The nanobody covers a mixed surface on its target, a RidA family protein. An acidic, flexible stretch near the target's N-terminus lies on one side, a helix with both acidic and greasy residues in the middle, and a loop carrying a histidine and a tryptophan on the other side. Every structure and every outcome here is computed by a prediction model; none is measured in an assay.

Target (RidA family protein): MMERYDVGPRMSEMTVHNKVAYLSGQIPEDTSQDITGQTRQVLAEIDKLLALVASDRQHVLRAEVFLADIADFDGMNKAWDEWVVEGATPARATFEAKLAHAEWKVEIVITAAVP

Starting nanobody: QVQLQESGGGLVQAGGSLRLSCAASGTTVGSYSTGWYRQAPGKEREFVAAIFRGGATYYADSVKGRFTISRDNAKNTVYLQMNSLKPEDTAVYYCAVKQMDAGYGVPYFYWGQGTQVTVSS

Co-folded model of the target and the binder:
Amino acid sequence: MMERYDVGPRMSEMTVHNKVAYLSGQIPEDTSQDITGQTRQVLAEIDKLLALVASDRQHVLRAEVFLADIADFDGMNKAWDEWVVEGATPARATFEAKLAHAEWKVEIVITAAVP
Amino acid sequence: QVQLQESGGGLVQAGGSLRLSCAASGTTVGSYSTGWYRQAPGKEREFVAAIFRGGATYYADSVKGRFTISRDNAKNTVYLQMNSLKPEDTAVYYCAVKQMDAGYGVPYFYWGQGTQVTVSS
């Protein structure tokens, strides 16, 4: 059974099928913060969305991290390392990419299991 | 085109209550996640509460049990009922909507101008 959350004309915030949640790319809410602050915001938003479907950070399967500037890798990792659960880290890839809005330093795409 | 207008802030003594309102135009609060955030002087803006399209709610730990977010779809308005207020709740409160198609098919946060809440001890 397929579920859609916060459906817009061109995209949904999250879809769920066969107990897998697919999140849209998550972006910072307050772009005045540095890379670590923006990453914390994005990770907190991911927590909120996962909670909506009774999932959590321990059930993340795949994480794709896009940085506007690859030099920000260590600053992103600072927030990431606070967030992940030992023994339950997701399959992660990190890329440099020109993001859709110039003030975004990070965007994270999550796929997670729904228990 | 999205406009969010907060109201209901003010001065209140500790232990008191306030109800904030966020009236929206150019977007539909029932279609997206809408939330309240706050910023105290010298601090970063922080999450307070959110209400999702389906009506599920989510709260910061610091306000659970004291604050209640709600929505009136007919009035296109989101509310924050704040009970048992503490001096540490003093901040400018902002509402925000995360619109899942802000013109070019990307998500974007739209913010109100903020309403001041001051809790005296």

Residues are numbered sequentially along each chain shown, not by an antibody scheme. In the starting model, the binder's CDR3 does much of the work. Its Lys98 forms salt bridges with target Glu13 and Glu45, Met100 sits against Met11 and Glu13, and Phe109 covers Ile27, Pro28 and Glu29. From CDR2, Phe52 and Tyr58 rest on the target helix around Lys48, while Arg53 meets Asp6. Framework residues Tyr37, Glu44, Phe47 and Trp111 fill in the edge.

## Round 1: S33E and M100L

S33E in CDR1 and M100L in CDR3 together give a much higher predicted affinity, and both mutations carry forward. Ser33 makes only slight contact with target Asp6; Glu33 forms a salt bridge with Lys48, though it also sits near the like-charged Glu45. Leu100 moves from Met11 and Glu13 to Pro9. The new opposite-charge pairing probably helps, but the pair of mutations is not separated.

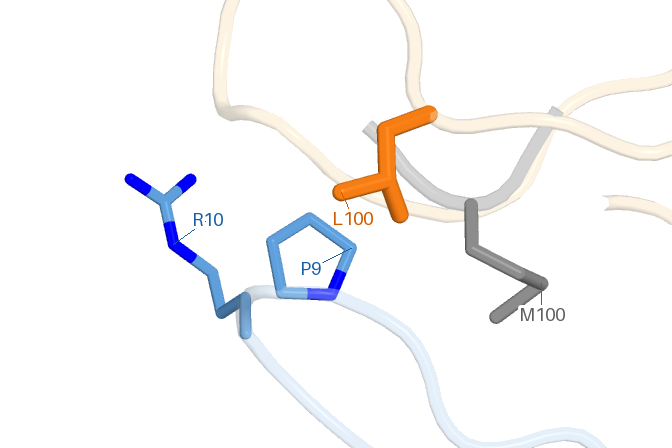
M100L beside target residues Pro9 and Arg10, with the old side chain gray, the new one orange, the target's residues blue, and the old binder laid onto the new pose. Dashes in these pictures mark polar contacts in a single prediction; some don't hold up in repeat predictions, and the text doesn't count them.

## Round 2: E33D and Y104F

With E33D in CDR1 and Y104F in CDR3, the modelled interface deteriorates badly, so the current lead stands. Asp33 loses the salt bridge to target Lys48 and lies near acidic Asp6 and Glu13 instead. Phe104 loses the backbone hydrogen bond to Arg10 and the contact with Ala100. Asp keeps the charge of Glu on a shorter side chain, which may be why Lys48 is no longer paired.

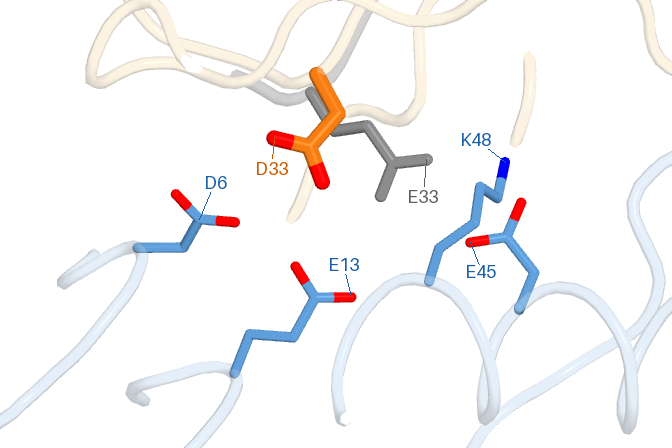
E33D with target residues Asp6, Glu13, Glu45 and Lys48.

## Round 3: Y104G and Y108D

Y104G and Y108D, both in CDR3, make a poorer predicted binder, and neither is kept. Gly104 retains the backbone hydrogen bond to target Arg10 but gives up contact with Ala100. Tyr108 had rested on His101, Glu103 and Trp104 and hydrogen bonded to Glu103; Asp108 only grazes this area. A small acidic side chain beside Glu103 likely suits the spot less than a large aromatic one.

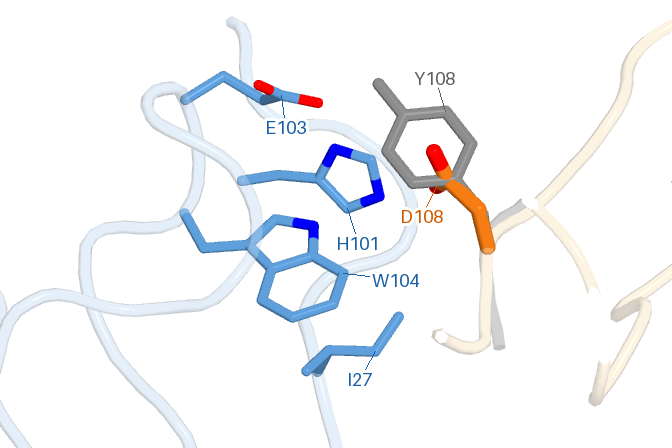
Y108D with target residues Ile27, His101, Glu103 and Trp104.

## Round 4: F52I and Y104R

F52I in CDR2 and Y104R in CDR3 bring a large predicted loss, leaving the current lead in place. Phe52 had touched target Asp6, Lys48, Leu49 and Leu52, while Tyr104 had held Arg10 through its backbone and covered Ala100. The model does not place either replacement reliably, so no new contacts can be read. One plausible factor is that Arg104 brings positive charge towards Arg10.

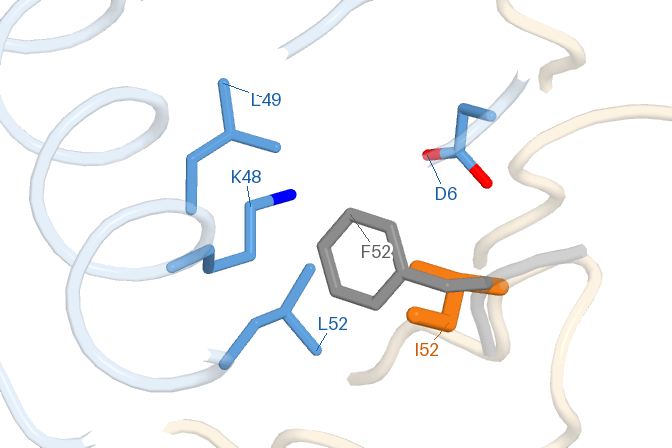
F52I with target residues Asp6, Lys48, Leu49 and Leu52.

## Round 5: Y108K and F109L

Y108K and F109L, neighbours in CDR3, are far inferior by the score, and the lead is unchanged. Tyr108 had contacted target His101, Glu103 and Trp104, and Phe109 had covered Ile27, Pro28 and Glu29. The variant's placement is too uncertain to show what replaces them. Two aromatic rings disappear at once, which may cost broad surface contact, but the round cannot say which matters more.

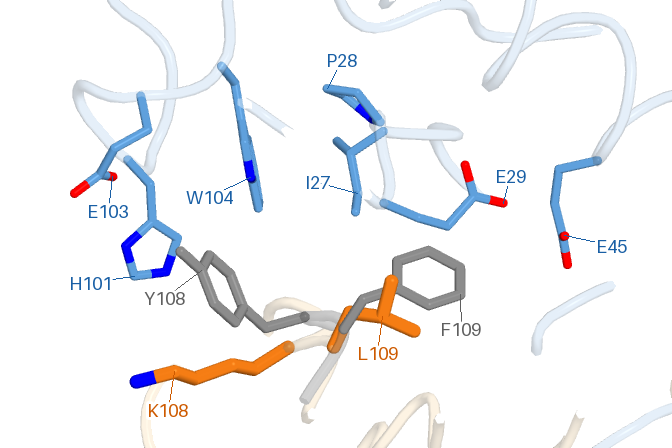
F109L and Y108K with target residues Ile27, Pro28, Glu29, Glu45, His101, Glu103 and Trp104.

## Round 6: Y58W and G105R

Y58W in CDR2 and G105R in CDR3 lower the predicted affinity, so both are dropped. Trp58 keeps Tyr58's contacts with target Lys48 and Ala51, and residue 105 stays at the margin near Arg10 either way. The visible change is elsewhere: binder Tyr37 loses a hydrogen bond to Lys48. That is a thin explanation, and the contacts do not fully account for the result.

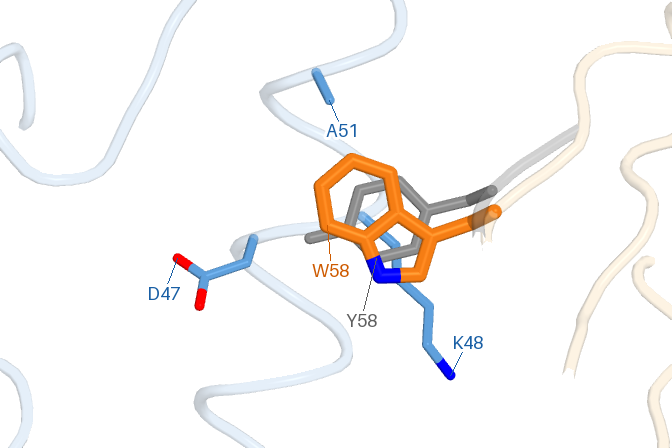
Y58W with target residues Asp47, Lys48 and Ala51.

## Round 7: E33S and F109R

E33S in CDR1 and F109R in CDR3 yield a much poorer predicted binder; the current lead remains. Glu33 had its salt bridge to target Lys48, and Phe109 its contacts with Ile27, Pro28 and Glu29. No dependable placement exists for the new residues. Swapping an aromatic ring for a charged chain beside Ile27 and Pro28 probably suits that greasy part poorly, even with Glu29 nearby.

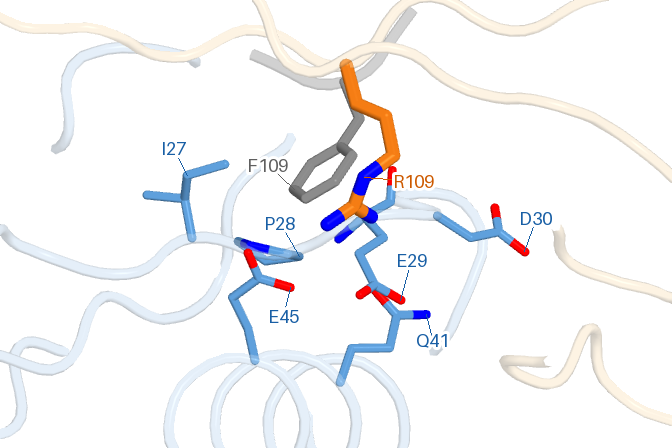
F109R, laid onto the earlier design's pose, with target residues Ile27, Pro28, Glu29, Asp30, Gln41 and Glu45.

## Round 8: Y58R and P107K

Y58R in CDR2 and P107K in CDR3 produce a steep predicted loss, and the lead is kept as it was. Tyr58 had rested on target Lys48 and Ala51, and Pro107 on Met11. The model gives no trustworthy position for either new side chain. Arg58 would place positive charge near Lys48, a likely repulsion; what Lys107 contributes cannot be separated.

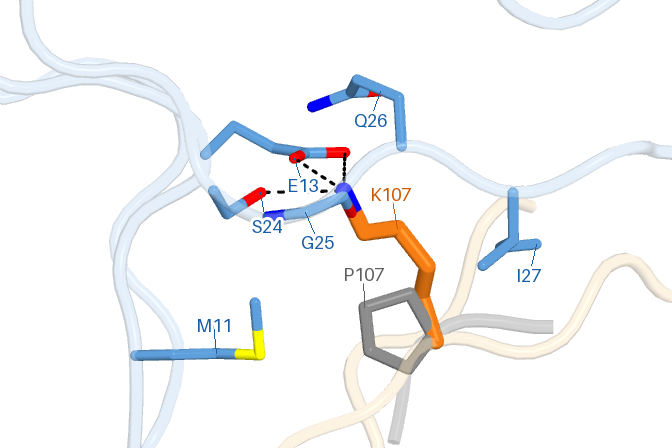
P107K with target residues Met11, Glu13, Ser24, Gly25, Gln26 and Ile27.

## Round 9: E33A and D101L

E33A in CDR1 and D101L in CDR3 leave the modelled interface far worse, so neither is adopted. Glu33's salt bridge to target Lys48 and Asp101's hydrogen bond to His101 both vanish, and the new residues hold no steady contact. Phe52 also leaves Leu49, Lys98 loses its salt bridge to Glu45, and Tyr108 its hydrogen bond to Glu103. Ala and Leu side chains cannot form such polar links, which fits the losses.

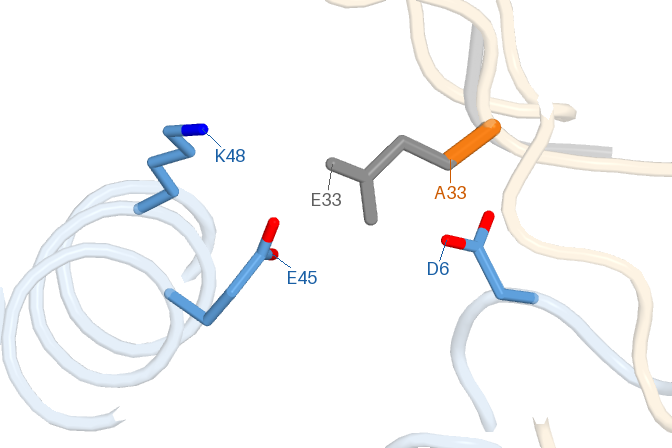
E33A with target residues Asp6, Glu45 and Lys48.

## Round 10: R53S and L100E

R53S in CDR2 and L100E in CDR3 make a better predicted binder, and the current lead now includes both. Ser53 keeps the backbone hydrogen bond to target Asp6 and adds another hydrogen bond there, while Arg53's side-chain bond to the backbone of Val7 goes. Leu100 touched only Pro9; Glu100 spans Gly8 to Met11, its side chain bonding to the backbone of Arg10 and Met11. Those polar links are a likely source of the gain, though the mutations came together.

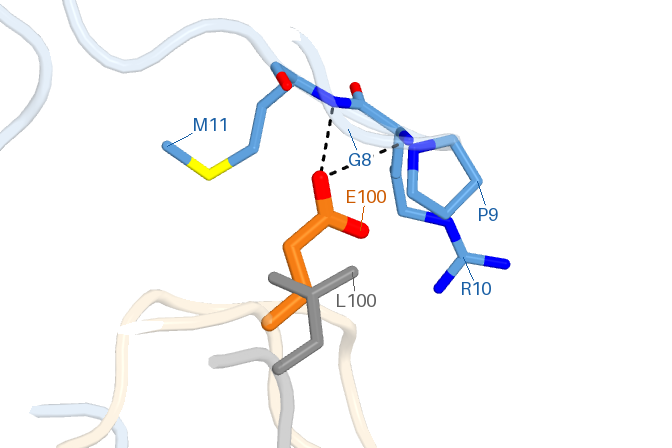
L100E with target residues Gly8, Pro9, Arg10 and Met11.

## Round 11: F52I and Y108I

F52I in CDR2 and Y108I in CDR3 rank far below the current lead in predicted affinity, and the lead holds. Ile52 still meets target Leu52 but loses Lys48. Ile108 stays against His101 and Trp104 without the hydrogen bond to Glu103, which its hydrocarbon side chain cannot make. Glu33 also loses its backbone bond to Asp6, and Glu100 its contacts with Gly8 and Pro9.

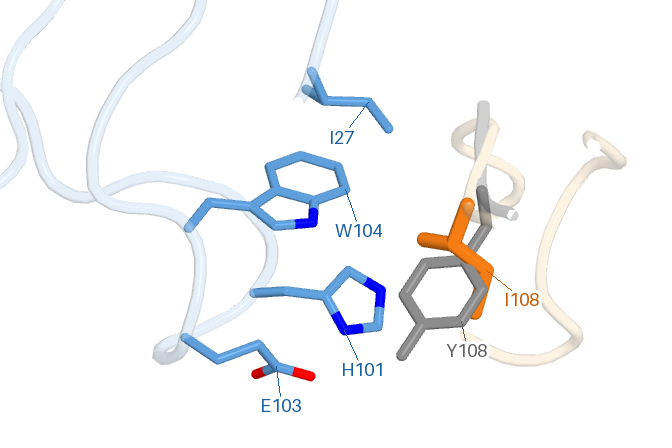
Y108I with target residues Ile27, His101, Glu103 and Trp104.

## Round 12: V106L and P107L

V106L and P107L, side by side in CDR3, give a predicted loss, and the lead does not change. Leu106 still covers target Ala100 and Trp104, and Leu107 still meets Met11. The damage shows next door, where Glu100 loses its side-chain bond to Arg10's backbone and its contacts with Gly8 and Arg10. Whether either leucine causes that shift is not clear from the contacts.

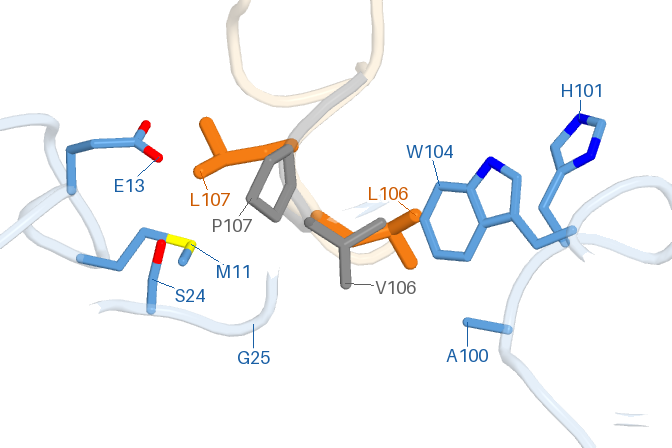
P107L and V106L with target residues Met11, Glu13, Ser24, Gly25, Ala100, His101 and Trp104.

## Round 13: E33S and E100M

E33S in CDR1 and E100M in CDR3 are much inferior by the score, so the current lead stays. Ser33 barely reaches target Asp6, without Glu33's backbone bond there or its salt bridge to Lys48. Met100 touches only Met11, and the side-chain bonds to the backbone of Arg10 and Met11 are gone. Methionine cannot replace those charged-group hydrogen bonds, a probable part of the loss.

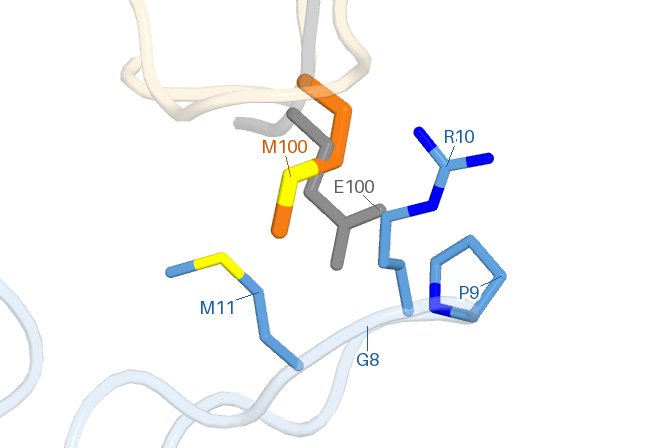
E100M with target residues Gly8, Pro9, Arg10 and Met11.

## Round 14: S31R and F52Q

S31R in CDR1 and F52Q in CDR2 cause a large drop in predicted affinity, and both are set aside. Arg31 gains a side-chain hydrogen bond to the backbone of target Val7, where Ser31 had little contact. Gln52, however, keeps Leu52 and loses Lys48; Glu33's backbone bond to Asp6 and Tyr58's contact with Ala51 also go. A polar chain is probably a weaker match than an aromatic ring for Leu52.

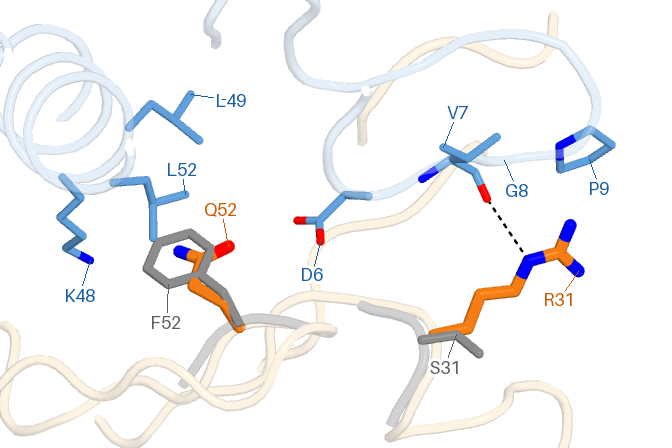
F52Q and S31R with target residues Asp6, Val7, Gly8, Pro9, Lys48, Leu49 and Leu52.

## Round 15: P107R and F109Y

With P107R and F109Y, both in CDR3, the modelled interface improves, and both join the current lead. Pro107 met only target Met11. Arg107 keeps that contact, adds a salt bridge with Glu13, and bonds through its side chain to the backbone of Asp6 and Met11. Tyr109 holds the same Ile27, Pro28 and Glu29 contacts as Phe109. The new charge pairing likely helps, but F109Y's share is untested.

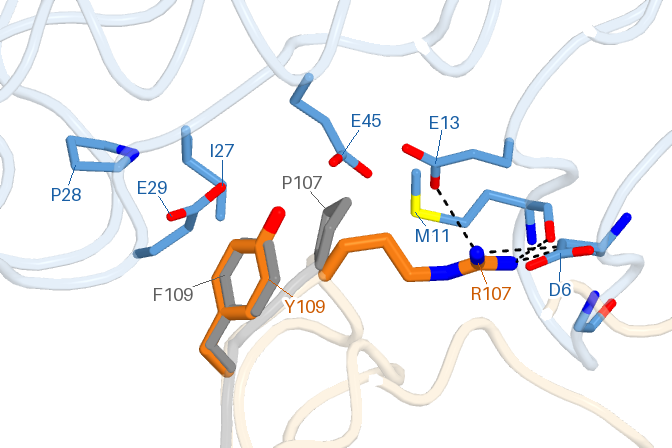
P107R and F109Y with target residues Asp6, Gly8, Met11, Glu13, Ile27, Pro28, Glu29 and Glu45.

## Round 16: E33V and E100N

E33V in CDR1 and E100N in CDR3 make a far poorer predicted binder, leaving the lead untouched. Val33 keeps the backbone hydrogen bond to target Asp6 and removes the like charge near Glu45. Asn100 only brushes Gly8, Pro9 and Met11 and loses the side-chain bonds to the backbone of Arg10 and Met11. Asn is shorter than Glu and uncharged, which may explain the lost hold.

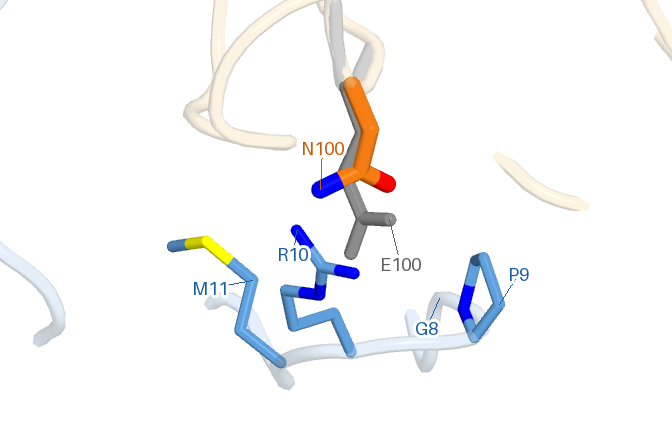
E100N with target residues Gly8, Pro9, Arg10 and Met11.

## Round 17: E33F and Y58E

E33F in CDR1 and Y58E in CDR2 reduce the predicted affinity, and the current lead is retained. Phe33 keeps the backbone bond to target Asp6 and now rests on Glu45. Glu58 stays near Lys48 but loses Ala51, while Tyr37 gains a hydrogen bond to Glu29. Losing the aromatic ring at 58 may weaken cover over Ala51, though the contact changes are mixed.

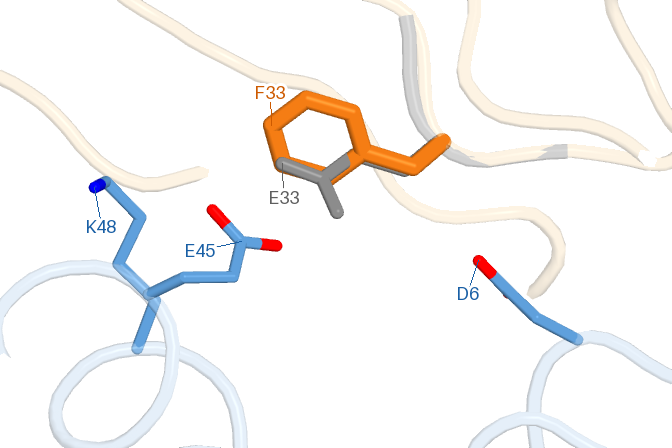
E33F with target residues Asp6, Glu45 and Lys48.

## Round 18: Y58V and Y109P

Y58V in CDR2 and Y109P in CDR3 bring a heavy predicted loss, and neither enters the lead. Val58 keeps target Lys48 but not Ala51; Pro109 keeps Ile27 but not Pro28 or Glu29. Glu33 regains a salt bridge to Lys48 and Tyr37 bonds to Glu29, yet Lys98 loses contact with Glu13. Two smaller, non-aromatic side chains probably cover less surface.

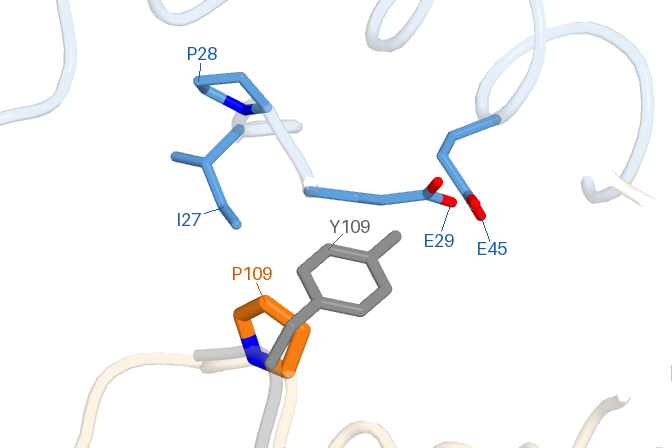
Y109P with target residues Ile27, Pro28, Glu29 and Glu45.

## The best design, and what this target wants

The best design is the lead from Round 15. It carries S33E, R53S, M100E (reached by way of leucine), P107R and F109Y, and its predicted affinity is far higher than the starting nanobody's.

Final nanobody: QVQLQESGGGLVQAGGSLRLSCAASGTTVGSYETGWYRQAPGKEREFVAAIFSGGATYYADSVKGRFTISRDNAKNTVYLQMNSLKPEDTAVYYCAVKQEDAGYGVRYYYWGQGTQVTVSS

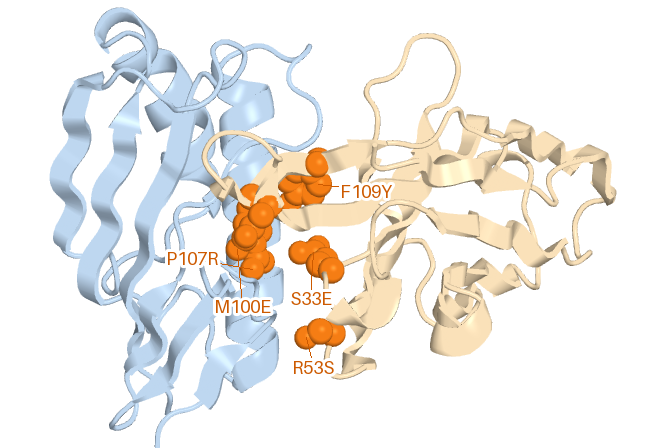
The whole final complex, with the target pale blue, the binder pale orange, and the side chains that differ from the start shown as orange spheres.

The predictions favor a binder that answers each part of the surface in kind. Mutations always came in pairs, so these lessons are leanings rather than proofs.

Against the target's N-terminal stretch, position 100 favors Glu, whose side chain holds the backbone of Arg10 and Met11; Met and Asn both lose that hold. Position 107 does best with Arg, which pairs with Glu13. Positive charge alone is no guarantee, since Lys there sits in a much poorer design, alongside Y58R. Ser53 serves well beside Asp6, and Lys98 bridges Glu13 and Glu45 throughout the best design.

Over the helix, large aromatics are favored: Phe at 52, where Ile and Gln both accompany large losses, and Tyr at 58, where Trp, Arg, Glu and Val all appear in poorer designs. At 33, Glu outlasts Asp, Ser, Ala, Val and Phe, but its reason is less certain, because its salt bridge to Lys48 comes and goes and it sits near Glu45.

On the far side, Tyr108 suits His101, Trp104 and Glu103 by combining a ring with a hydrogen bond, and Asp, Lys and Ile all fare worse. Position 109 wants an aromatic, Phe or Tyr, over Ile27, Pro28 and Glu29. Tyr104 and Asp101 are also best left alone. What to avoid is trimming these rings, putting positive charge beside Lys48, or giving up the polar links to the N-terminal stretch.